# Substitutions in a nanobody against the methyltransferase RsmD

A protein surface that mixes charged and nonpolar side chains sets a binder two competing tasks: covering the nonpolar patches, and compensating any charge that loses its water in the process. The site studied here was such a surface, formed largely by helices of RsmD, a 16S rRNA (guanine(966)-N(2))-methyltransferase from Burkholderiaceae.

Target sequence: MSGHPNRIRIIGGVWRSRQISVLSQEGLRPSSDRVRETLFNWLGQDLSGLKVLDAFAGSGALGFESASRDAKEVVLIEKDKKIVAQLQSQYQLLLSSPIQGNLKVMQGDGIIHMGQANTAAYHLIFLDPPFNQPALLKQAVVEAARICDDHSGGGIYIECPTTQDLLELELLMPNWACSRQMQTTQTKAALFRRTSG

Starting nanobody (VHH, 120 residues): EVQLVESGGGLVQPGGSLRLSCAASGFTVSDFIMAWFRQAPGKEREFVAESEPSGSTLYGASVVGRFTMSRDDSKNTVYLQMNSLRAEDTAVYYCAALDQSYGGNGRRYWGQGTLVTVSS

Modelled complex:
């Protein structure tokens, strides 16, 4: 989609109001300001102690926001090496204002990474795979449900096309339920939390 | 009345194979998303495999390459072929069906489960 903003503003935390430069590449779609504002209102301003995975990092907006809010560890996974280099460059610029946690950019496949991770490896997982790959989204939610433990806060966050049936995804995650959702004209977004038990 | 009845569980040695069956009644398996889940003692229910009416399949990372899900429409039955079994595959295995005909209010049905024990 052409016309994406080339910059994204960090909303809260140590890096509040700082801007991230985003590559203008085919298929790269940053979350809108409205979606990000709503998500972090759901999650809260302080992510201290949380281990965070941005499994399809792209622009890094969600992962950098989490690090700005003092998440203990943030892992950004991205396949494209040009995007990885951009993420690393933006992280170095942001470090003029130090964070309490750690952020790591890894070149790789988000599905493979999650498949190799242990249960309870992360407290908060962002899933924003390409909208034209619905099978990838289904695989991602299956792996995220196995490795995410939201007892300290967090959960599994999903961005998907407005046509995606959230009940289909919930059925793949028998111990999880949709806790919050929102929709724009082009994007459906949902936060899943573990059910009691 | 919708029913799912699993069978084929049992004791098997590591490296061995088992084939689980799930016989369905009250609906036609070819019209539903069918799935297998498992639950080990003290653990939460875990996704194993899914088969869509289109023939598309999906597997959990811990079983991909070792397990194969299939359908037999003439018997209204789905199967899970489990090869190269490991101790960590020990669990109660559940068959599940998703009825997507409710226009976004899908119904999920579960079987009672069949026990698989992988032990020497």
């Amino acid at each position: 989609m052409s016309g994406h903003p080339n910059r994204i503003r960090i909303i809260g935390g140590v890096w509040r109001s700082r801007q991230i430069s985003v590559l203008s590449q085919e298929g790269l779609r940053p979350s809108s300001d409205r979606v990000r504002e709503t998500l972090f209102n759901w999650l809260g301003q302080d992510l201290s102690g949380l281990k965070v995975l941005d499994a399809f990092a792209g622009s890094g907006a969600l992962g950098f926001e989490s690090a700005s809010r003092d998440a203990k560890e943030v892992v950004l996974i991205e396949k494209d090496k040009k995007i990885v280099a951009q993420l690393q460059s933006q992280y170095q610029l942001l470090l003029s204002s130090p964070i309490q946690g750690n952020l790591k950019v890894m070149q790789g496949d988000g599905i493979i990474h999650m498949g190799q991770a242990n249960t309870a490896a992360y407290h908060l997982i962002f899933l924003d795979p390409p909208f034209n790959q619905p099978a990838l989204l289904k695989q991602a939610v299956v792996e995220a449900a196995r490795i995410c433990d939201d007892h300290s806060g967090g959960g599994i966050y999903i961005e998907c096309p407005t046509t995606q049936d959230l009940l289909e995804l919930e059925l793949l995650m028998p111990n999880w339920a949709c806790s919050r959702q929102m929709q724009t004209t082009q994007t459906k977004a949902a936060l899943f939390r573990r059910t009691s038990g | 009345e919708v029913q799912l009845v699993e069978s084929g569980g049992g004791l098997v040695q590591p490296g061995g194979s088992l084939r689980l069956s799930c016989a369905a009644s009250g609906f036609t398996v070819s019209d539903f998303i069918m799935a297998w889940f498992r639950q080990a003692p003290g653990k939460e229910r875990e996704f194993v495999a899914e088969s869509e009416p289109s023939g598309s399949t999906l597997y959990g990372a811990s079983v991909v390459g070792r397990f194969t899900m299939s359908r037999d429409d003439s018997k209204n039955t789905v199967y899970l072929q489990m090869n190269s079994l490991r101790a960590e595959d020990t669990a109660v295995y559940y068959c599940a069906a998703l009825d997507q005909s409710y226009g976004g209010n899908g119904r999920r049905y579960w079987g009672q489960g069949t026990l698989v024990t992988v032990s020497s």

All structures and binding outcomes below were computed, and none was measured. Residues are numbered sequentially along each chain, without an antibody numbering scheme. Every substitution was made in the nanobody, on the running best, which was initially the starting design.

## 1. F32Y and L98A

Against the running best, F32Y in CDR1 with L98A in CDR3 was predicted to leave a poorer binder. The pair added a hydroxyl to one side chain and cut back the other. Neither parent nor mutant could be placed reliably on the target, so contacts offered no explanation.

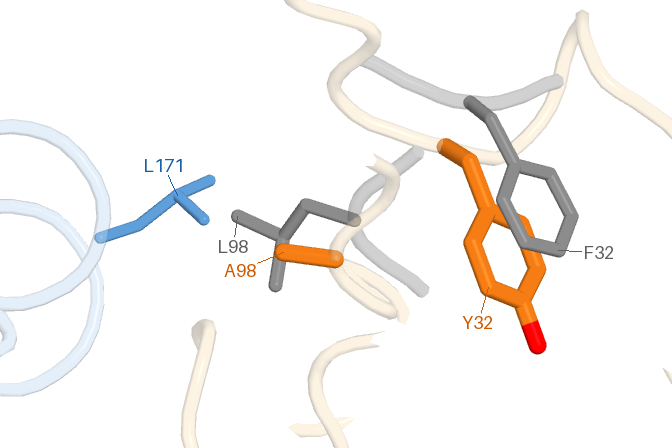
F32Y and L98A near target L171, with old side chains in gray, new ones in orange and target residues in blue. These views use one predicted model apiece and draw its polar contacts as dashes; only those that persist from model to model count as bonds in the text.

## 2. L98I

Versus the running best, the L98I mutant was probably the weaker binder. Isoleucine kept the size of leucine while moving its branch closer to the backbone. The pose remained uncertain, leaving no dependable contacts to compare.

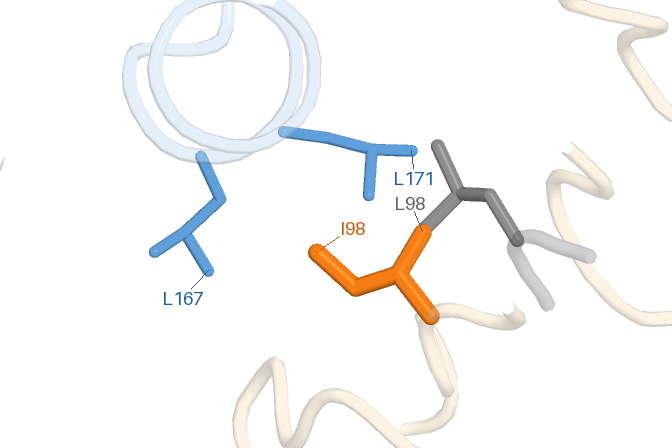
L98I with target L167 and L171.

## 3. L58A and Y59D

With L58A and Y59D in CDR2, predicted affinity for the target decreased. Both removed nonpolar surface, and the aspartate added a negative charge. Again no trustworthy pose emerged, and the effects of the two could not be separated.

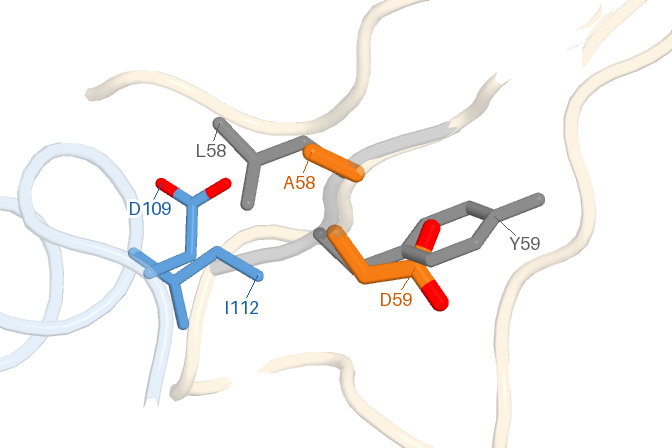
L58A and Y59D with target D109 and I112, the earlier binder superposed on the mutant's pose.

## 4. Q100R

Q100R in CDR3 was predicted to make a far better binder than the running best. A well-defined pose appeared, with R100 lying against target E168. A long, positively charged side chain suits an acidic neighbor, and this pairing may have helped settle the loop on the target. The mutant became the running best.

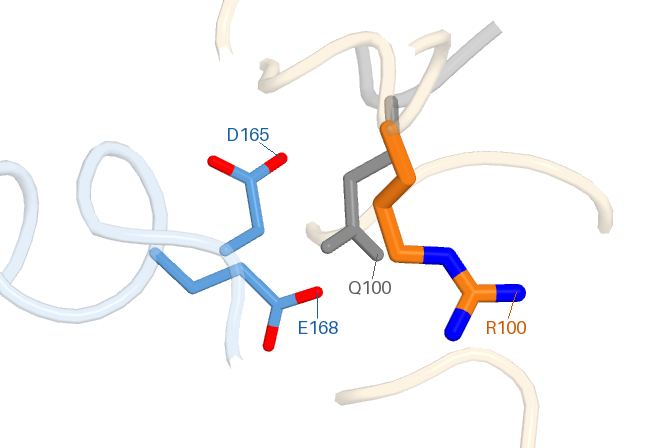
Q100R with target D165 and E168.

## 5. A96W

The A96W mutant, altered at the base of CDR3, was probably a much weaker binder than the running best. A96 had only grazed target L171, and with tryptophan the pose became unreliable. The indole ring may have been too large for this position.

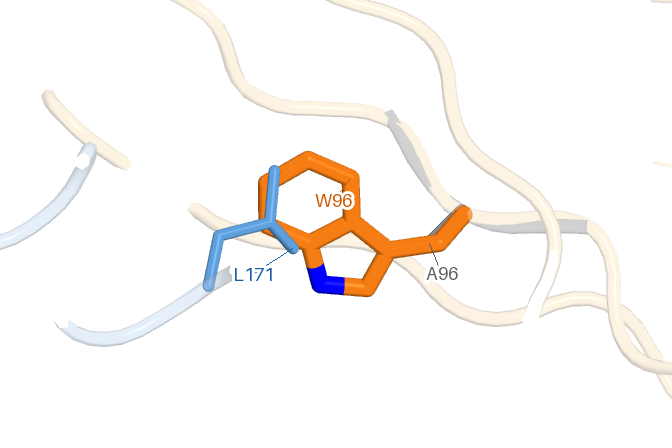
A96W with target L171, the mutant superposed on the earlier pose.

## 6. L98E

The L98E mutant's computed affinity fell sharply. L98 had rested against target L167, E168 and L171, whereas the mutant had no dependable pose. Glutamate there would plausibly both give up nonpolar packing and repel E168.

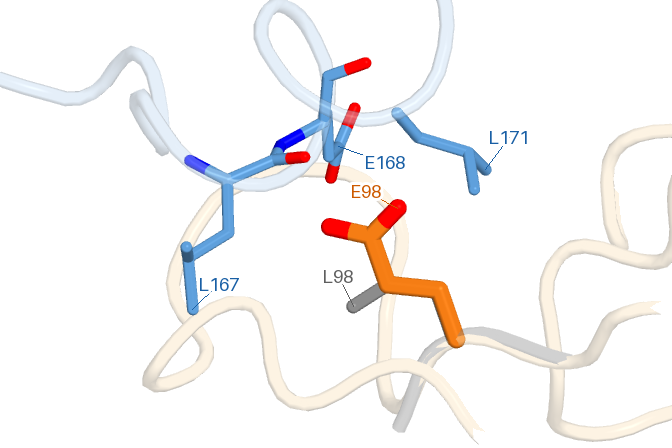
L98E with target L167, E168 and L171, the mutant superposed on the earlier pose.

## 7. R108K

Against the running best, R108K in CDR3 was predicted to leave a better binder. R108 had formed a salt bridge with target E170 while pressing against E170 and L171. K108 kept only the salt bridge. The slimmer lysine may have supplied the charge with an easier fit, and it was carried forward.

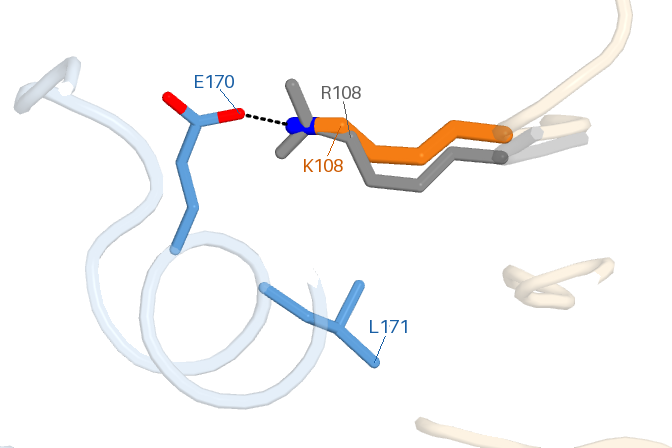
R108K with target E170 and L171.

## 8. V29I and M34V

Versus the running best, the mutant with V29I and M34V in CDR1 was probably the stronger binder. Neither position touched the target consistently, before or after. The gain may have come indirectly, through the packing that supports CDR1, and could not be assigned to either substitution alone. Both entered the running best.

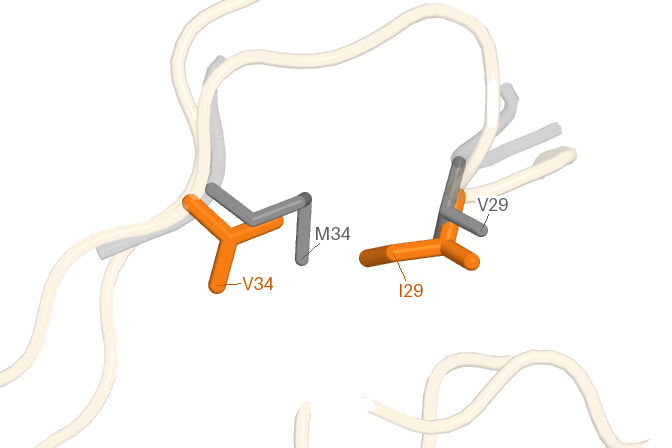
V29I and M34V, with no target residue near enough to draw.

## 9. L98Y

The L98Y mutant's predicted affinity decreased. Tyrosine kept leucine's contacts with target L167, E168 and L171, and also lay against D165 and hydrogen-bonded to it. However, binder R100 lost its packing on E168 and came near the like charge of target K138, while binder K108 lost its salt bridge to E170. The larger ring seemed to gain its local contacts at the expense of the rest of CDR3.

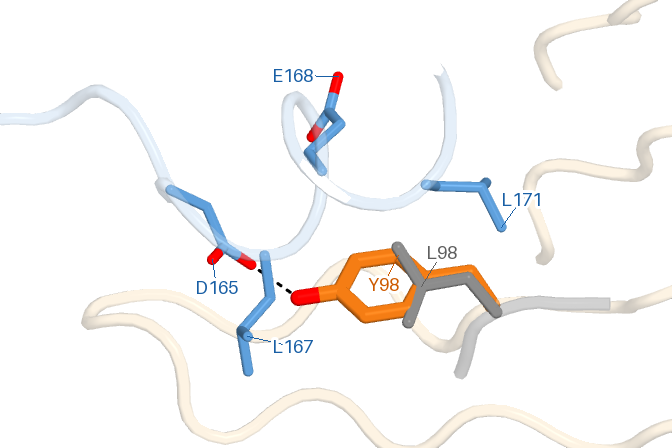
L98Y with target D165, L167, E168 and L171.

## 10. I33W and L98V

Together, I33W in CDR1 and L98V were predicted to leave a far poorer binder than the running best. W33 still met target E168 and L171, as isoleucine had, but the shorter V98 reached only L171.

Elsewhere, binder F37 left L171, binder L58 left target V142, and the K108 salt bridge to E170 broke. A new backbone hydrogen bond from binder A61 to target E143 apparently did not compensate. The interface seemed to have shifted, though neither substitution could be singled out.

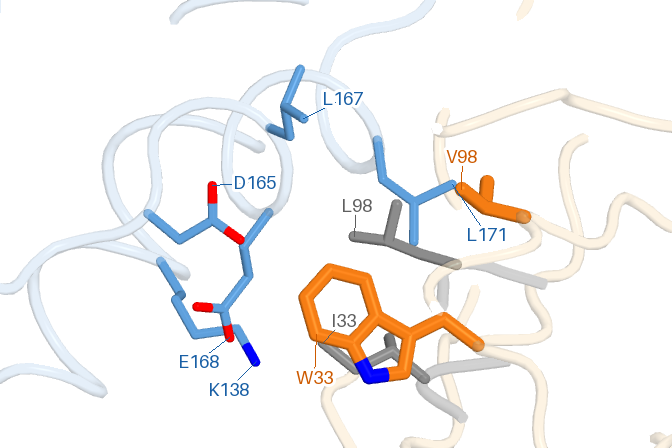
I33W and L98V with target K138, D165, L167, E168 and L171.

## 11. E52Q

The E52Q mutant in CDR2 was probably weaker than the running best. E52 had formed a salt bridge with target K138 while sitting close to the like-charged E168. The neutral Q52 only brushed those residues, and binder L58 lost contact with target V142. The salt bridge was apparently worth more than relief from the repulsion.

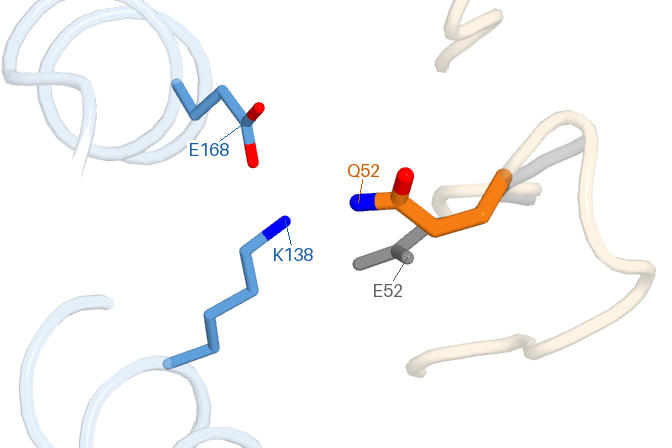
E52Q with target K138 and E168.

## 12. I33L and L58R

With I33L and L58R, computed affinity dropped steeply. I33 had contacted target E168 and L171, and L58 had covered target K138, Q139, V142 and L172. The mutant had no reliable pose. Arginine beside K138 and a nonpolar patch was a plausible cause, but I33L could also have contributed.

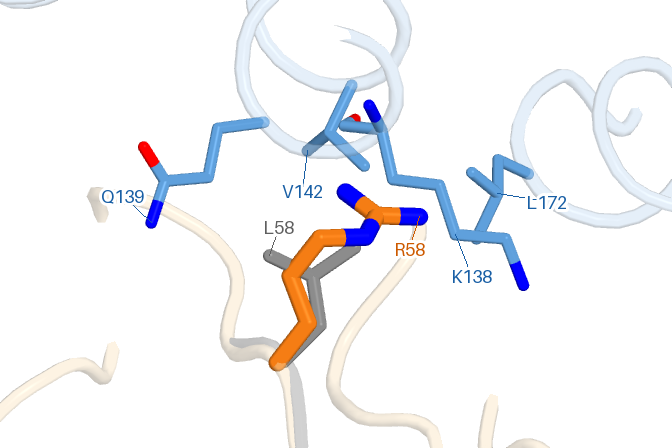
L58R with target K138, Q139, V142 and L172, the mutant superposed on the earlier pose.

## 13. N105I

Against the running best, N105I in CDR3 was predicted to leave binding about unchanged. N105 had just skimmed target L167, and isoleucine made no lasting contact. The position appeared peripheral, and the substitution was not kept.

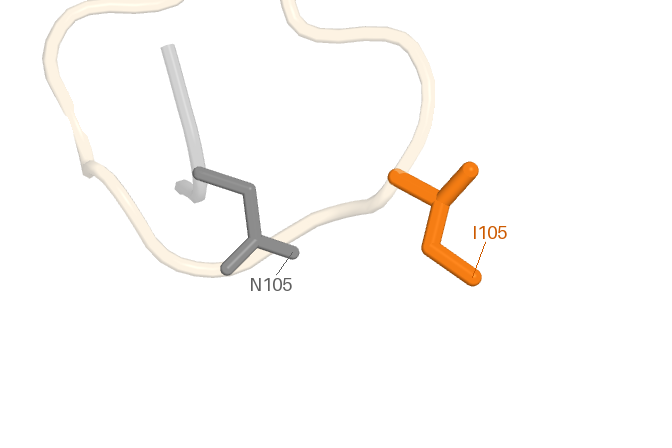
N105I, the earlier binder superposed on the mutant's pose, with no target residue near enough to draw.

## 14. A96T

Versus the running best, the A96T mutant was probably a much weaker binder. A96 had no consistent target contact in this background, while threonine grazed target L171. Binder R45 gained a hydrogen bond to the backbone of target P174, but the K108 salt bridge to E170 was lost. As with tryptophan, added bulk here may have disturbed how CDR3 sat.

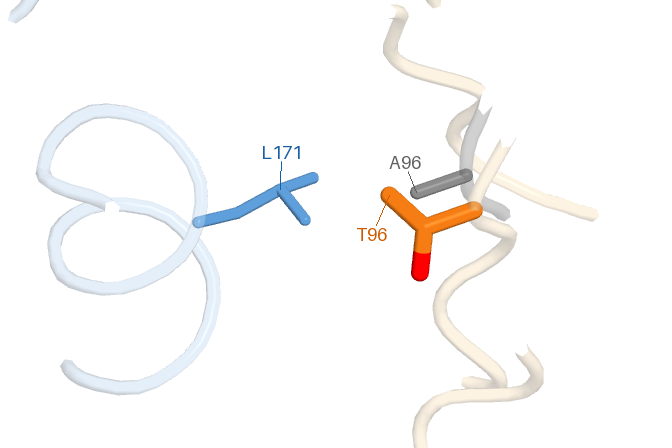
A96T with target L171.

## 15. I33M

The I33M mutant's modelled affinity decreased. Methionine kept the contacts with target E168 and L171 and extended to L172. Meanwhile binder L58 came off target V142 and L172, and binder L98 came off L171. The longer chain may have displaced neighbors that the compact isoleucine had left in place.

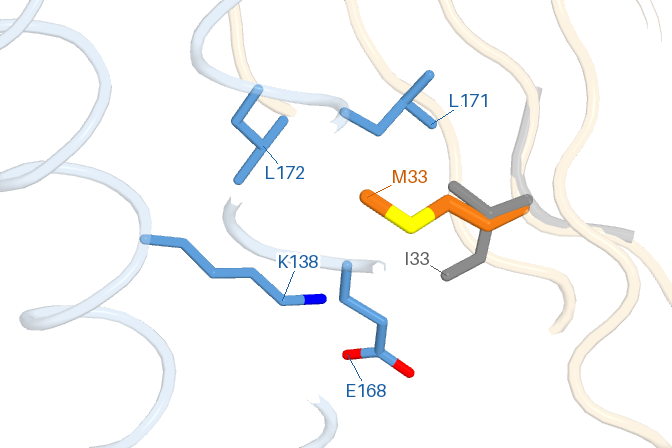
I33M with target K138, E168, L171 and L172.

## 16. A96S and K108T

A96S with K108T was predicted to leave a far poorer binder than the running best. Position 96 went from no regular contact to a glancing one with target L171. T108 likewise only grazed L171, and the salt bridge to E170 was gone. Either the lost charge or the slightly larger, polar residue at 96 could have been responsible.

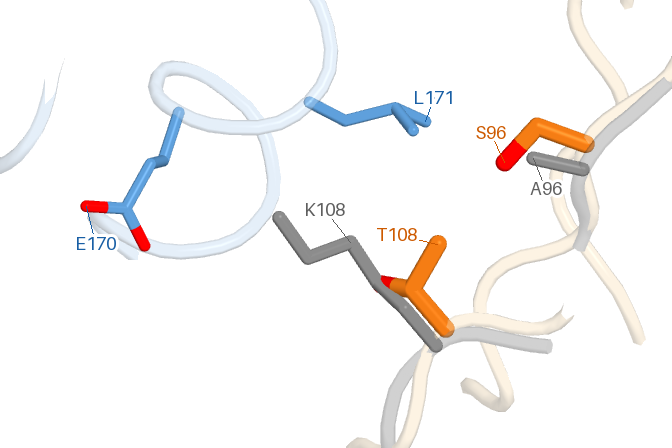
A96S and K108T with target E170 and L171.

## 17. K108Q

The K108Q mutant was probably weaker than the running best. Glutamine lay against target L171 instead of forming a salt bridge with E170. Binder A61 gained a backbone hydrogen bond to target E143, and binder L58 lost target V142. The result suggested that the charge at 108 was useful, although the small rearrangement may also have mattered.

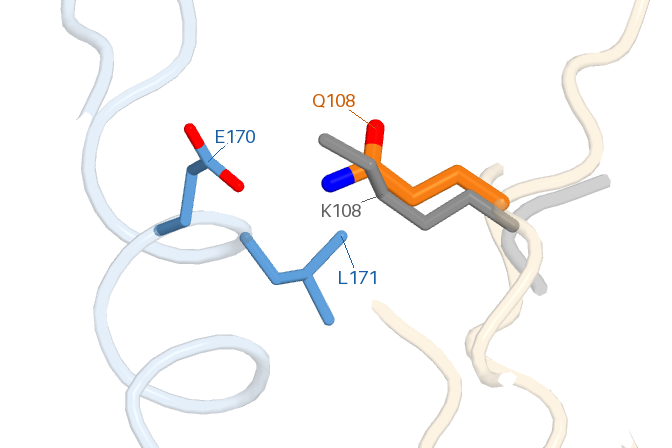
K108Q with target E170 and L171.

## 18. K108R

With K108R, predicted affinity fell sharply. The restored arginine kept the salt bridge to target E170 and again pressed against L171. This agreed in direction with mutant 7, and showed that charge alone was not enough. Crowding by the broader guanidinium group was possible, but the contacts did not explain so large a loss.

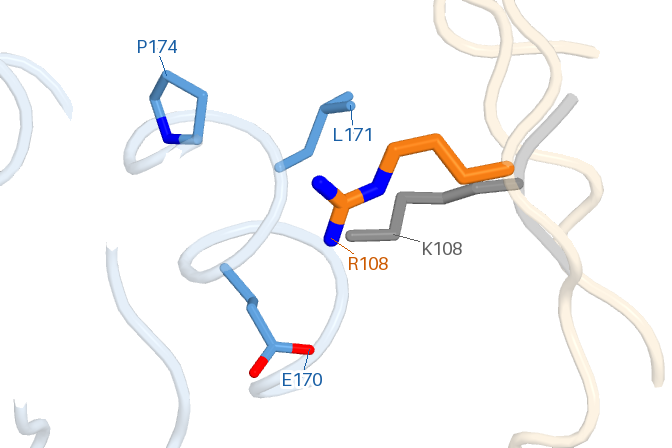
K108R with target E170, L171 and P174.

## The best design

The best design overall was mutant 8, carrying V29I, M34V, Q100R and R108K. It was predicted to bind far better than the starting nanobody, with a confidently modelled interface.

Final sequence: EVQLVESGGGLVQPGGSLRLSCAASGFTISDFIVAWFRQAPGKEREFVAESEPSGSTLYGASVVGRFTMSRDDSKNTVYLQMNSLRAEDTAVYYCAALDRSYGGNGRKYWGQGTLVTVSS

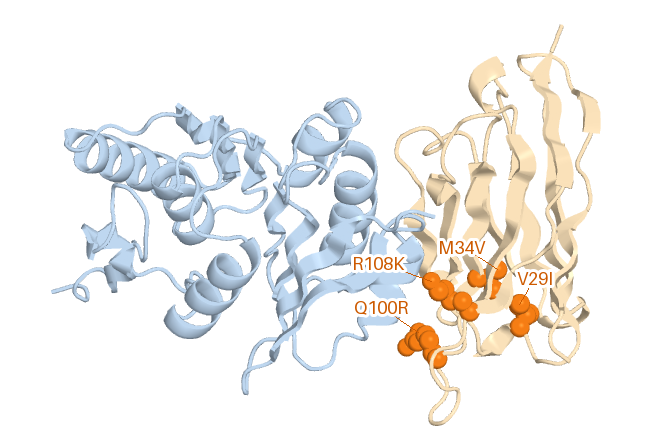
The final complex, with the target in pale blue, the binder in pale orange and side chains that differ from the start as orange spheres.

## What the predictions favor

The predictions favored a closely fitted nonpolar center. Binder I33, A35, F37 and L98 gathered around target L171, while binder F47 and L58 covered target V142 and L172. Isoleucine at 33 and leucine at 58 and 98 outperformed every mutant that replaced them, although position 58 was changed only in paired substitutions.

Around that center, they favored complementary charges: binder R100 in a salt bridge with target E168, lysine specifically at binder 108 for target E170, and binder E50 and E52 for target K138. In the framework, binder E44 paired with target R194, and binder R45 met target P174 and N175, though neither was varied. Away from the interface, I29 and V34 were favored as a pair.

The predictions argued against anything larger than alanine at binder position 96, an acid or aromatic ring at 98, neutralizing 52 or 108, and arginine at 108. They also counselled against judging a substitution by its own new contacts, since Y98 and M33 each touched more of the target while their neighbors lost hold.